Substitutions in a minibinder against an AraC family regulator

The target is an AraC family transcriptional regulator from Pseudomonadota.

Target sequence: MAMQVARRLVVFVKRPGGQSQFSAALAAQTSAGGAFDGLHGWMASNLNGDLSVERLAEEARMSPRNFARRYVDEVGRTPAKTVSAMRLEAASRALAESRRPLKRIALDCGFGSEQNLRRAFVRSFGVLPLDYRERFASALR

Starting binder sequence: NPEERFEELAEQFETLAERAVEKGNIERADKIRAALEFFQKRFQAAGNEESMEGLIALLQQALEYFQQNQ

A model of the two together, with the target as the first chain:
Amino acid sequence: MAMQVARRLVVFVKRPGGQSQFSAALAAQTSAGGAFDGLHGWMASNLNGDLSVERLAEEARMSPRNFARRYVDEVGRTPAKTVSAMRLEAASRALAESRRPLKRIALDCGFGSEQNLRRAFVRSFGVLPLDYRERFASALR
Amino acid sequence: NPEERFEELAEQFETLAERAVEKGNIERADKIRAALEFFQKRFQAAGNEESMEGLIALLQQALEYFQQNQ
């Protein structure tokens, strides 16, 4: 007679839920008010382009100073931090869903270079992009 | 709380490994478990909550991808 130790642990562990709430794009979309939902959609479609505070303010039809202040008040983080998070989410998705080289992913997602992507990925996630691809994305495919 | 969130993810990945075993894919199950052990060590070594939340978000995205492509 063998009792699964993992089964006992699973019985007391919480159900999965709200997992998508930690997505950078989804977190930005679920911010209270929704005042910048249109801007966030546009940013997600333009990751490899100019997403400077000046360009975002222009897209939001505000002065840069007013935009930056209002964005932090409404969203809870700076525009630059949101841009970085969206780019990293797109990169992690490309690592999981494709076999594109890291250099290509960095360009497509707006990092400019593989080195920039690696540095940002480690700073935000604590792991190298290729470690993620090789250990989790490959295992899960 | 990040520790609870990470433990929930770890259980879901263990479920994936168990399913791989049921399908006879022992090599896949071993890879899933080895990858989980690697990321558990990095989660424990994370020096701040922002790094913990980032790792949780990354692993959650990977889990969602696998569940959609089963």

All structures and outcomes here are computational predictions, and none has been confirmed by experiment.

1. What does Phe39Leu+Tyr65Arg do to the starting binder? Prediction: It ranks about the same, so the start remains the running best. Binder position 39 trades the target's Tyr132 and Arg135 for Phe136. Position 65 stays against target Ala96 and Glu97 but brings a positive charge near Arg141. In the shifted pose, binder Glu64 gains a salt bridge to target Arg93, so gains and losses may cancel.

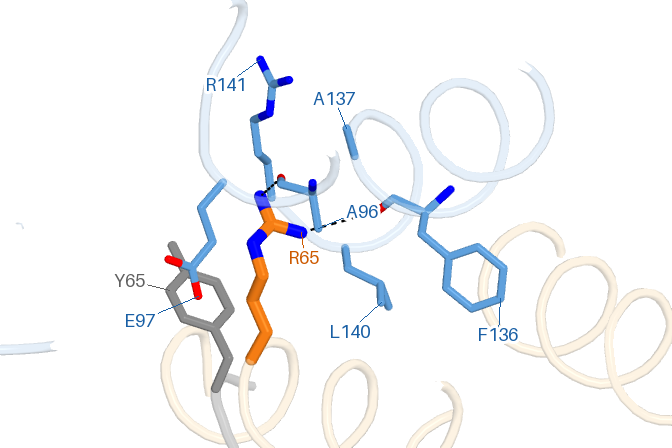
Tyr65Arg near target Ala96, Glu97 and Arg141, with the old side chain gray, the new one orange and target residues blue. Here and below, any dashes link polar atoms that lie close in one sampled model; the text follows the consensus of the predictions, so the two can differ.

2. How does Lys31Trp, in the binder's second helix, fare? Prediction: It is predicted to bind far worse and is dropped. The lysine only grazes target Ala139, and the variant cannot be placed reliably. A bulky, rigid ring may not fit where a flexible chain does, but there are no new contacts to confirm this.

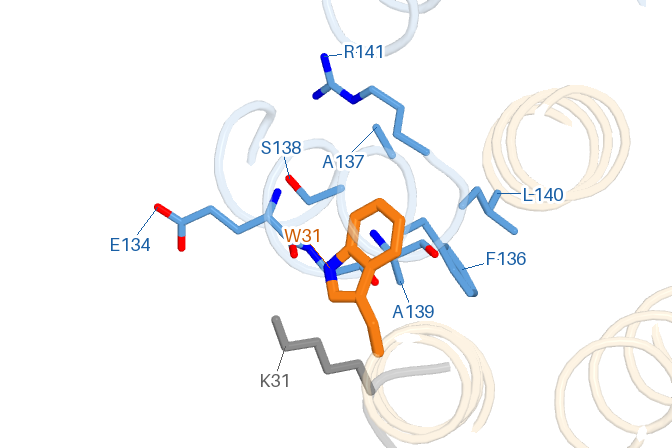
Lys31Trp laid onto the earlier pose, beside target residues Glu134 to Arg141.

3. What follows from Ser51Gln, in the binder's third helix? Prediction: Predicted affinity rises, making this the running best. Serine scarcely reaches the target's Arg123 and Ser124, whereas glutamine, in a shifted pose, rests against Phe125 and Gly126. Its extra length probably spans the gap to where this target helix turns into a loop.

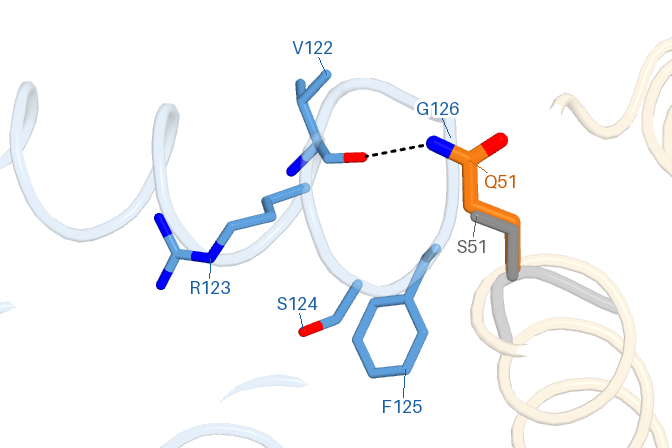
Ser51Gln beside target Arg123, Ser124, Phe125 and Gly126.

4. With Ser51Gln in place, what does Phe39Leu+Arg42Lys do? Prediction: The pair comes out ahead, and both substitutions are kept. On the binder's second helix, Leu39 touches only target Phe136, where phenylalanine also reached Tyr132, and Lys42 retains arginine's contact with target Val127. Binder Tyr65 gains packing and a hydrogen bond with target Arg93. The smaller side chains may let the helices settle differently, though neither can be credited alone.

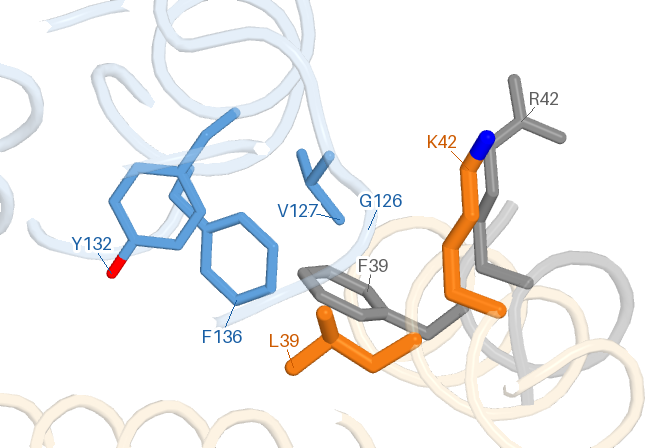
Phe39Leu+Arg42Lys with target Val127, Tyr132 and Phe136.

5. How does Tyr65Trp compare with the running best? Prediction: It comes out level and is not adopted. Tryptophan preserves the hydrogen bond to target Glu97 and the packing against Glu97 and Leu140, but loses Arg93. Either aromatic ring seems adequate here, and its contact with target Arg93 appears dispensable.

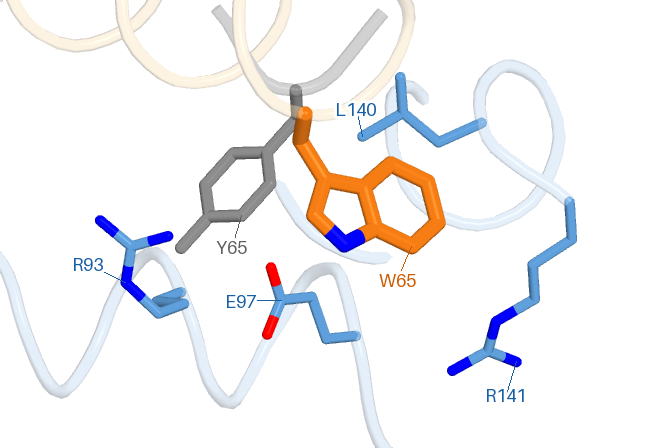
Tyr65Trp among target Arg93, Glu97 and Leu140.

6. What happens with Glu50Ser+Phe66His, at opposite ends of the binder's third helix? Prediction: Predicted affinity falls, and neither is kept. Serine gives up glutamate's salt bridge to target Arg123 and only brushes Ser124. Histidine, more polar than phenylalanine, keeps target Leu140 but loses Ala139. Binder Gln51 also slips off target Phe125. Any of these losses could outweigh the packing gained elsewhere.

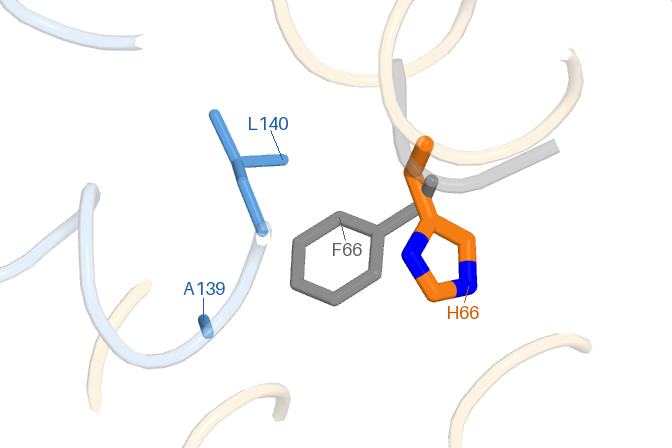
Phe66His next to target Ala139 and Leu140.

7. Where does Lys42Asn+Leu58Glu rank? Prediction: It ranks far worse and is discarded. In the running best, binder Lys42 lies against target Val127, and binder Leu58 against target Phe125 and Tyr132. The variant has no dependable modelled arrangement. Burying a carboxylate against those aromatic rings is a plausible cause, although shortening binder residue 42 may contribute.

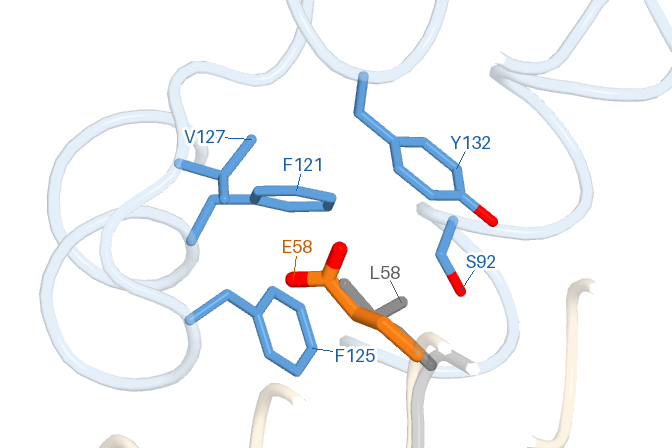
Leu58Glu laid onto the earlier pose, near target Phe121, Phe125 and Tyr132.

8. What is the effect of Gln67Asn, near the binder's C-terminus? Prediction: Predicted affinity is about unchanged, and the running best stands. Neither amide makes a lasting contact with the target. The pose shifts and binder Tyr65 loses its hydrogen bond to target Arg93, again at no apparent cost.

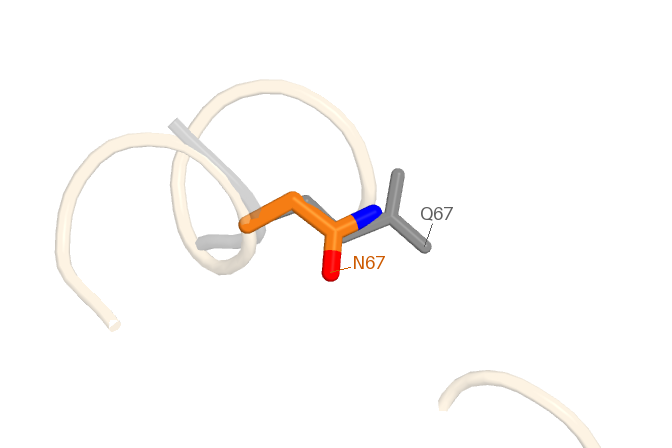
Gln67Asn, with no target residue close enough to draw.

9. How does the binder respond to Gln51His? Prediction: It is predicted to bind worse, so glutamine stays. Histidine keeps target Phe125, adds Ser124 and Gly126, and hydrogen-bonds to the Arg123 backbone, while binder Tyr65 parts from target Arg93. These contacts do not readily explain the decline, and they show that touching more of the target need not improve a design.

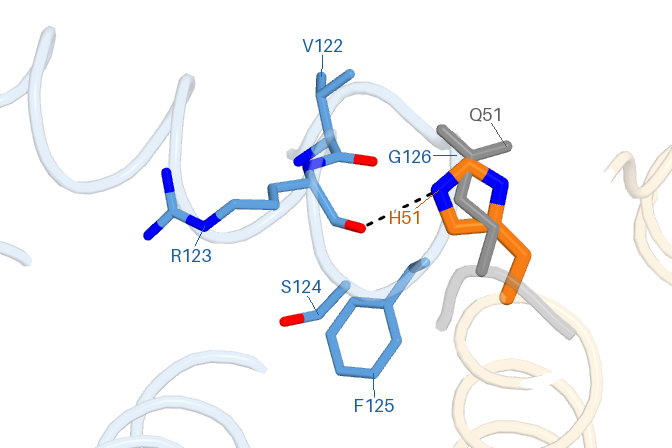
Gln51His beside target Arg123, Ser124, Phe125 and Gly126.

10. What does Phe38Trp do on the binder's second helix? Prediction: It is predicted to boost binding and joins the running best. Tryptophan keeps phenylalanine's contacts with target Val127, Asp131 and Arg135 and extends to Tyr132 and Phe136. As the pose shifts, binder Phe13 also meets target Phe136, while binder Tyr65 leaves target Arg93. The larger ring probably covers this partly aromatic surface more fully.

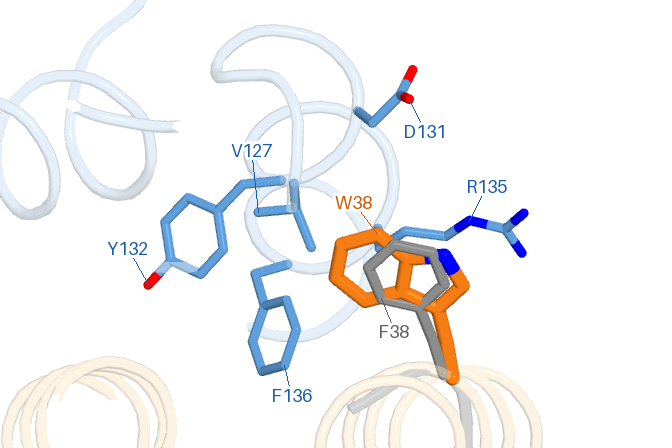
Phe38Trp against target Val127, Asp131, Tyr132, Arg135 and Phe136.

11. With Phe38Trp in place, how does Tyr65Trp fare? Prediction: It ranks about the same, and tyrosine is retained. Both rings lie against target Glu97 and Leu140. Tryptophan adds a hydrogen bond to that glutamate, which may bring little because water competes for the same groups.

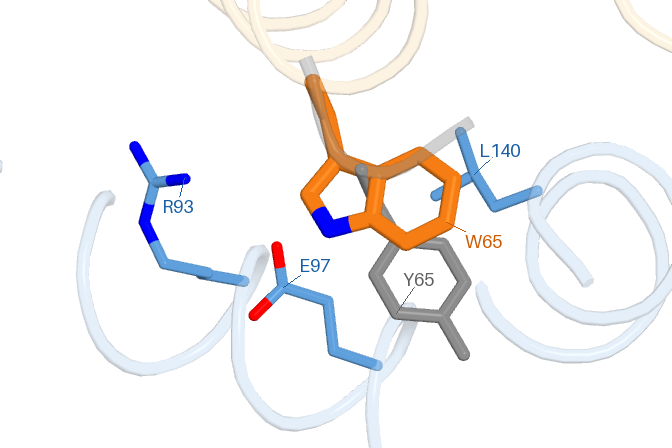
Tyr65Trp with target Arg93, Glu97 and Leu140.

12. What comes of Ala34Asp, on the binder's second helix? Prediction: Predicted binding holds steady, and the substitution is not carried forward. Neither residue consistently touches the target, so the new charge presumably remains in solvent.

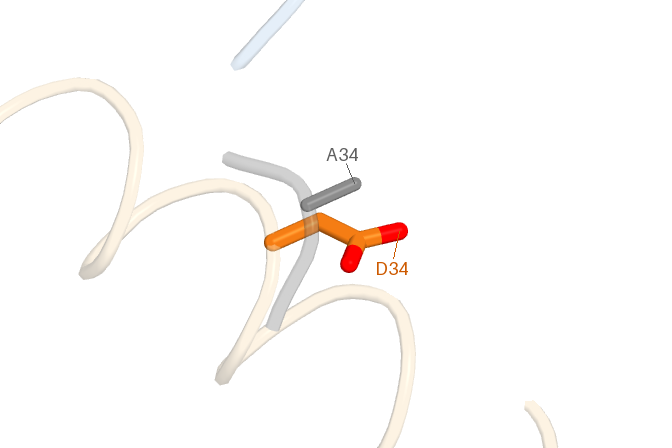
Ala34Asp, with no target residue near enough to show.

13. How does Gln44Ala, further along that helix, compare? Prediction: It comes out about even with the running best, which stays. The pose moves, but neither side chain steadily engages the target, so trimming the glutamine seems to remove nothing the interface uses.

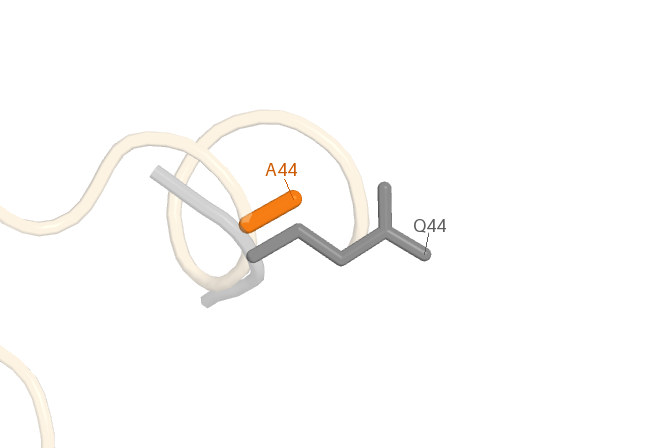
Gln44Ala, with no target residue within drawing distance.

14. What does Leu55Ile+Gln60Phe do on the binder's third helix? Prediction: The pair is predicted to diminish binding and is set aside. Isoleucine touches target Phe125, as leucine does. Binder position 60 moves from target Lys14 to Phe12 and Phe22. In the binder's first helix, Arg5 and Leu9 also reach target Phe22, while binder Phe13 loses target Phe136. The new patch may pull the binder away from a better fit, though the substitutions are not tested separately.

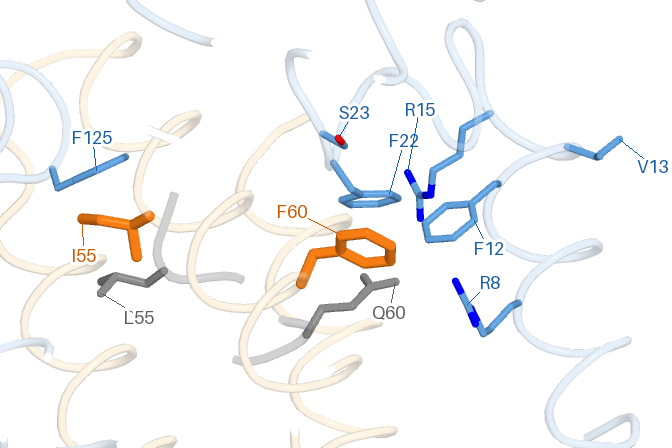
Leu55Ile+Gln60Phe with target Phe12, Phe22 and Phe125.

15. What does Leu55Gln+Gln60Arg do at the same positions? Prediction: The pair ranks better and becomes the running best. Binder Gln55 replaces leucine's packing against target Phe125 with a hydrogen bond to that residue's backbone. Binder position 60 lets go of target Lys14 and finds no stable partner. Backbone carbonyls at a helix end are often free to accept a bond from an amide, which may explain the gain, but either substitution could be responsible.

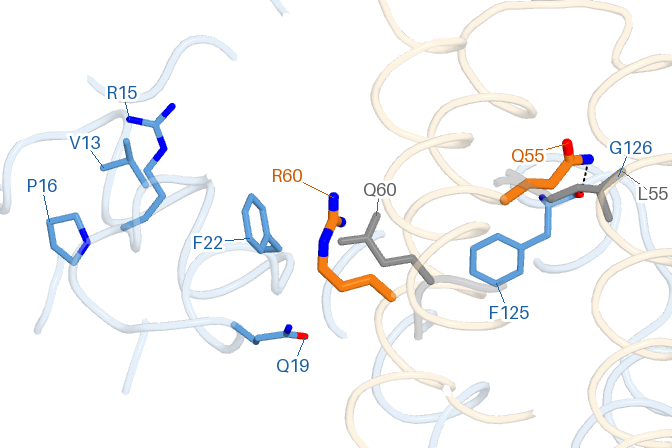
Leu55Gln+Gln60Arg with target Arg15, Phe22, Phe125 and Gly126.

16. How does Ala57Val+Tyr65Trp fare? Prediction: It comes out far behind, leaving the running best unchanged. Alanine has no regular target contact, valine just grazes target Glu89, and tryptophan keeps target Glu97 and Leu140. Binder Lys31 gains target Arg141, but binder Phe13, Ala35 and Gln51 lose target Phe136, Arg135 and Phe125, respectively. Because Tyr65Trp alone is neutral in earlier designs, suspicion falls on the combination or on valine, whose branched side chain suits helices less well.

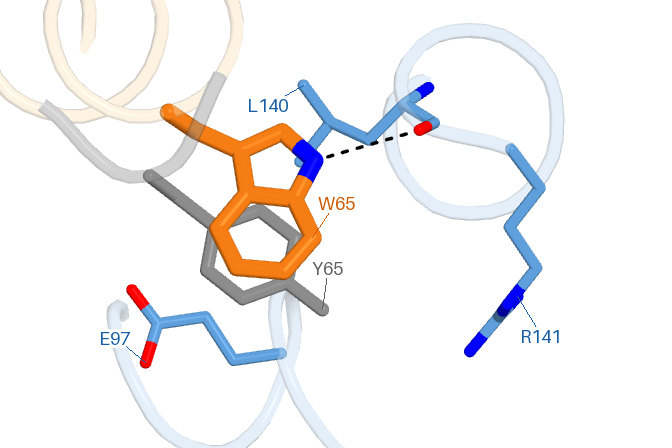
Tyr65Trp near target Glu97, Leu140 and Arg141.

The best design overall comes from trial 15. It carries Phe38Trp+Phe39Leu+Arg42Lys+Ser51Gln+Leu55Gln+Gln60Arg, has a confidently modelled interface, and is predicted to bind far better than the start.

Final binder sequence: NPEERFEELAEQFETLAERAVEKGNIERADKIRAALEWLQKKFQAAGNEEQMEGQIALLRQALEYFQQNQ

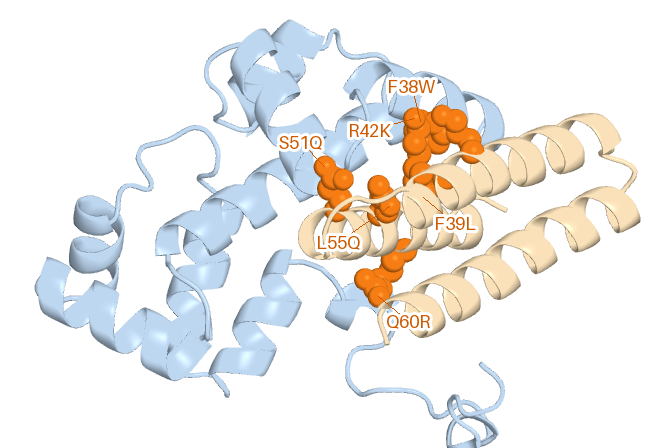
The final complex, with the target pale blue, the binder pale orange and the side chains that differ from the start as orange spheres.

The predictions favor a binder that covers the target's Phe125, Val127, Tyr132 and Phe136 with nonpolar surface. That means a large aromatic ring at binder position 38 and leucine at 58, supported by Phe13, Ala35, Leu39, Ala62 and the long side chain of Lys42. Around target Phe125 and Gly126, they favor glutamine over serine or histidine at binder position 51, and a backbone-bonding glutamine at 55, tested only alongside Arg60.

Around this core, the favored design uses polar side chains: binder Glu50 meets target Ser124, binder Gln61 meets target Ser92 and Arg93, and binder Glu64 forms a salt bridge with that arginine. Aromatic rings at binder positions 65 and 66 cover target Leu140, with tyrosine and tryptophan about equal at 65 as single changes. The substitutions tried at binder positions 34, 44 and 67 matter little.

The predictions disfavor tryptophan at binder position 31. With less certainty, since these changes come in pairs, they also argue against a charge at 58, shorter side chains at 42 and 50, branching close to the backbone at 55 and 57, phenylalanine at 60 and histidine at 66.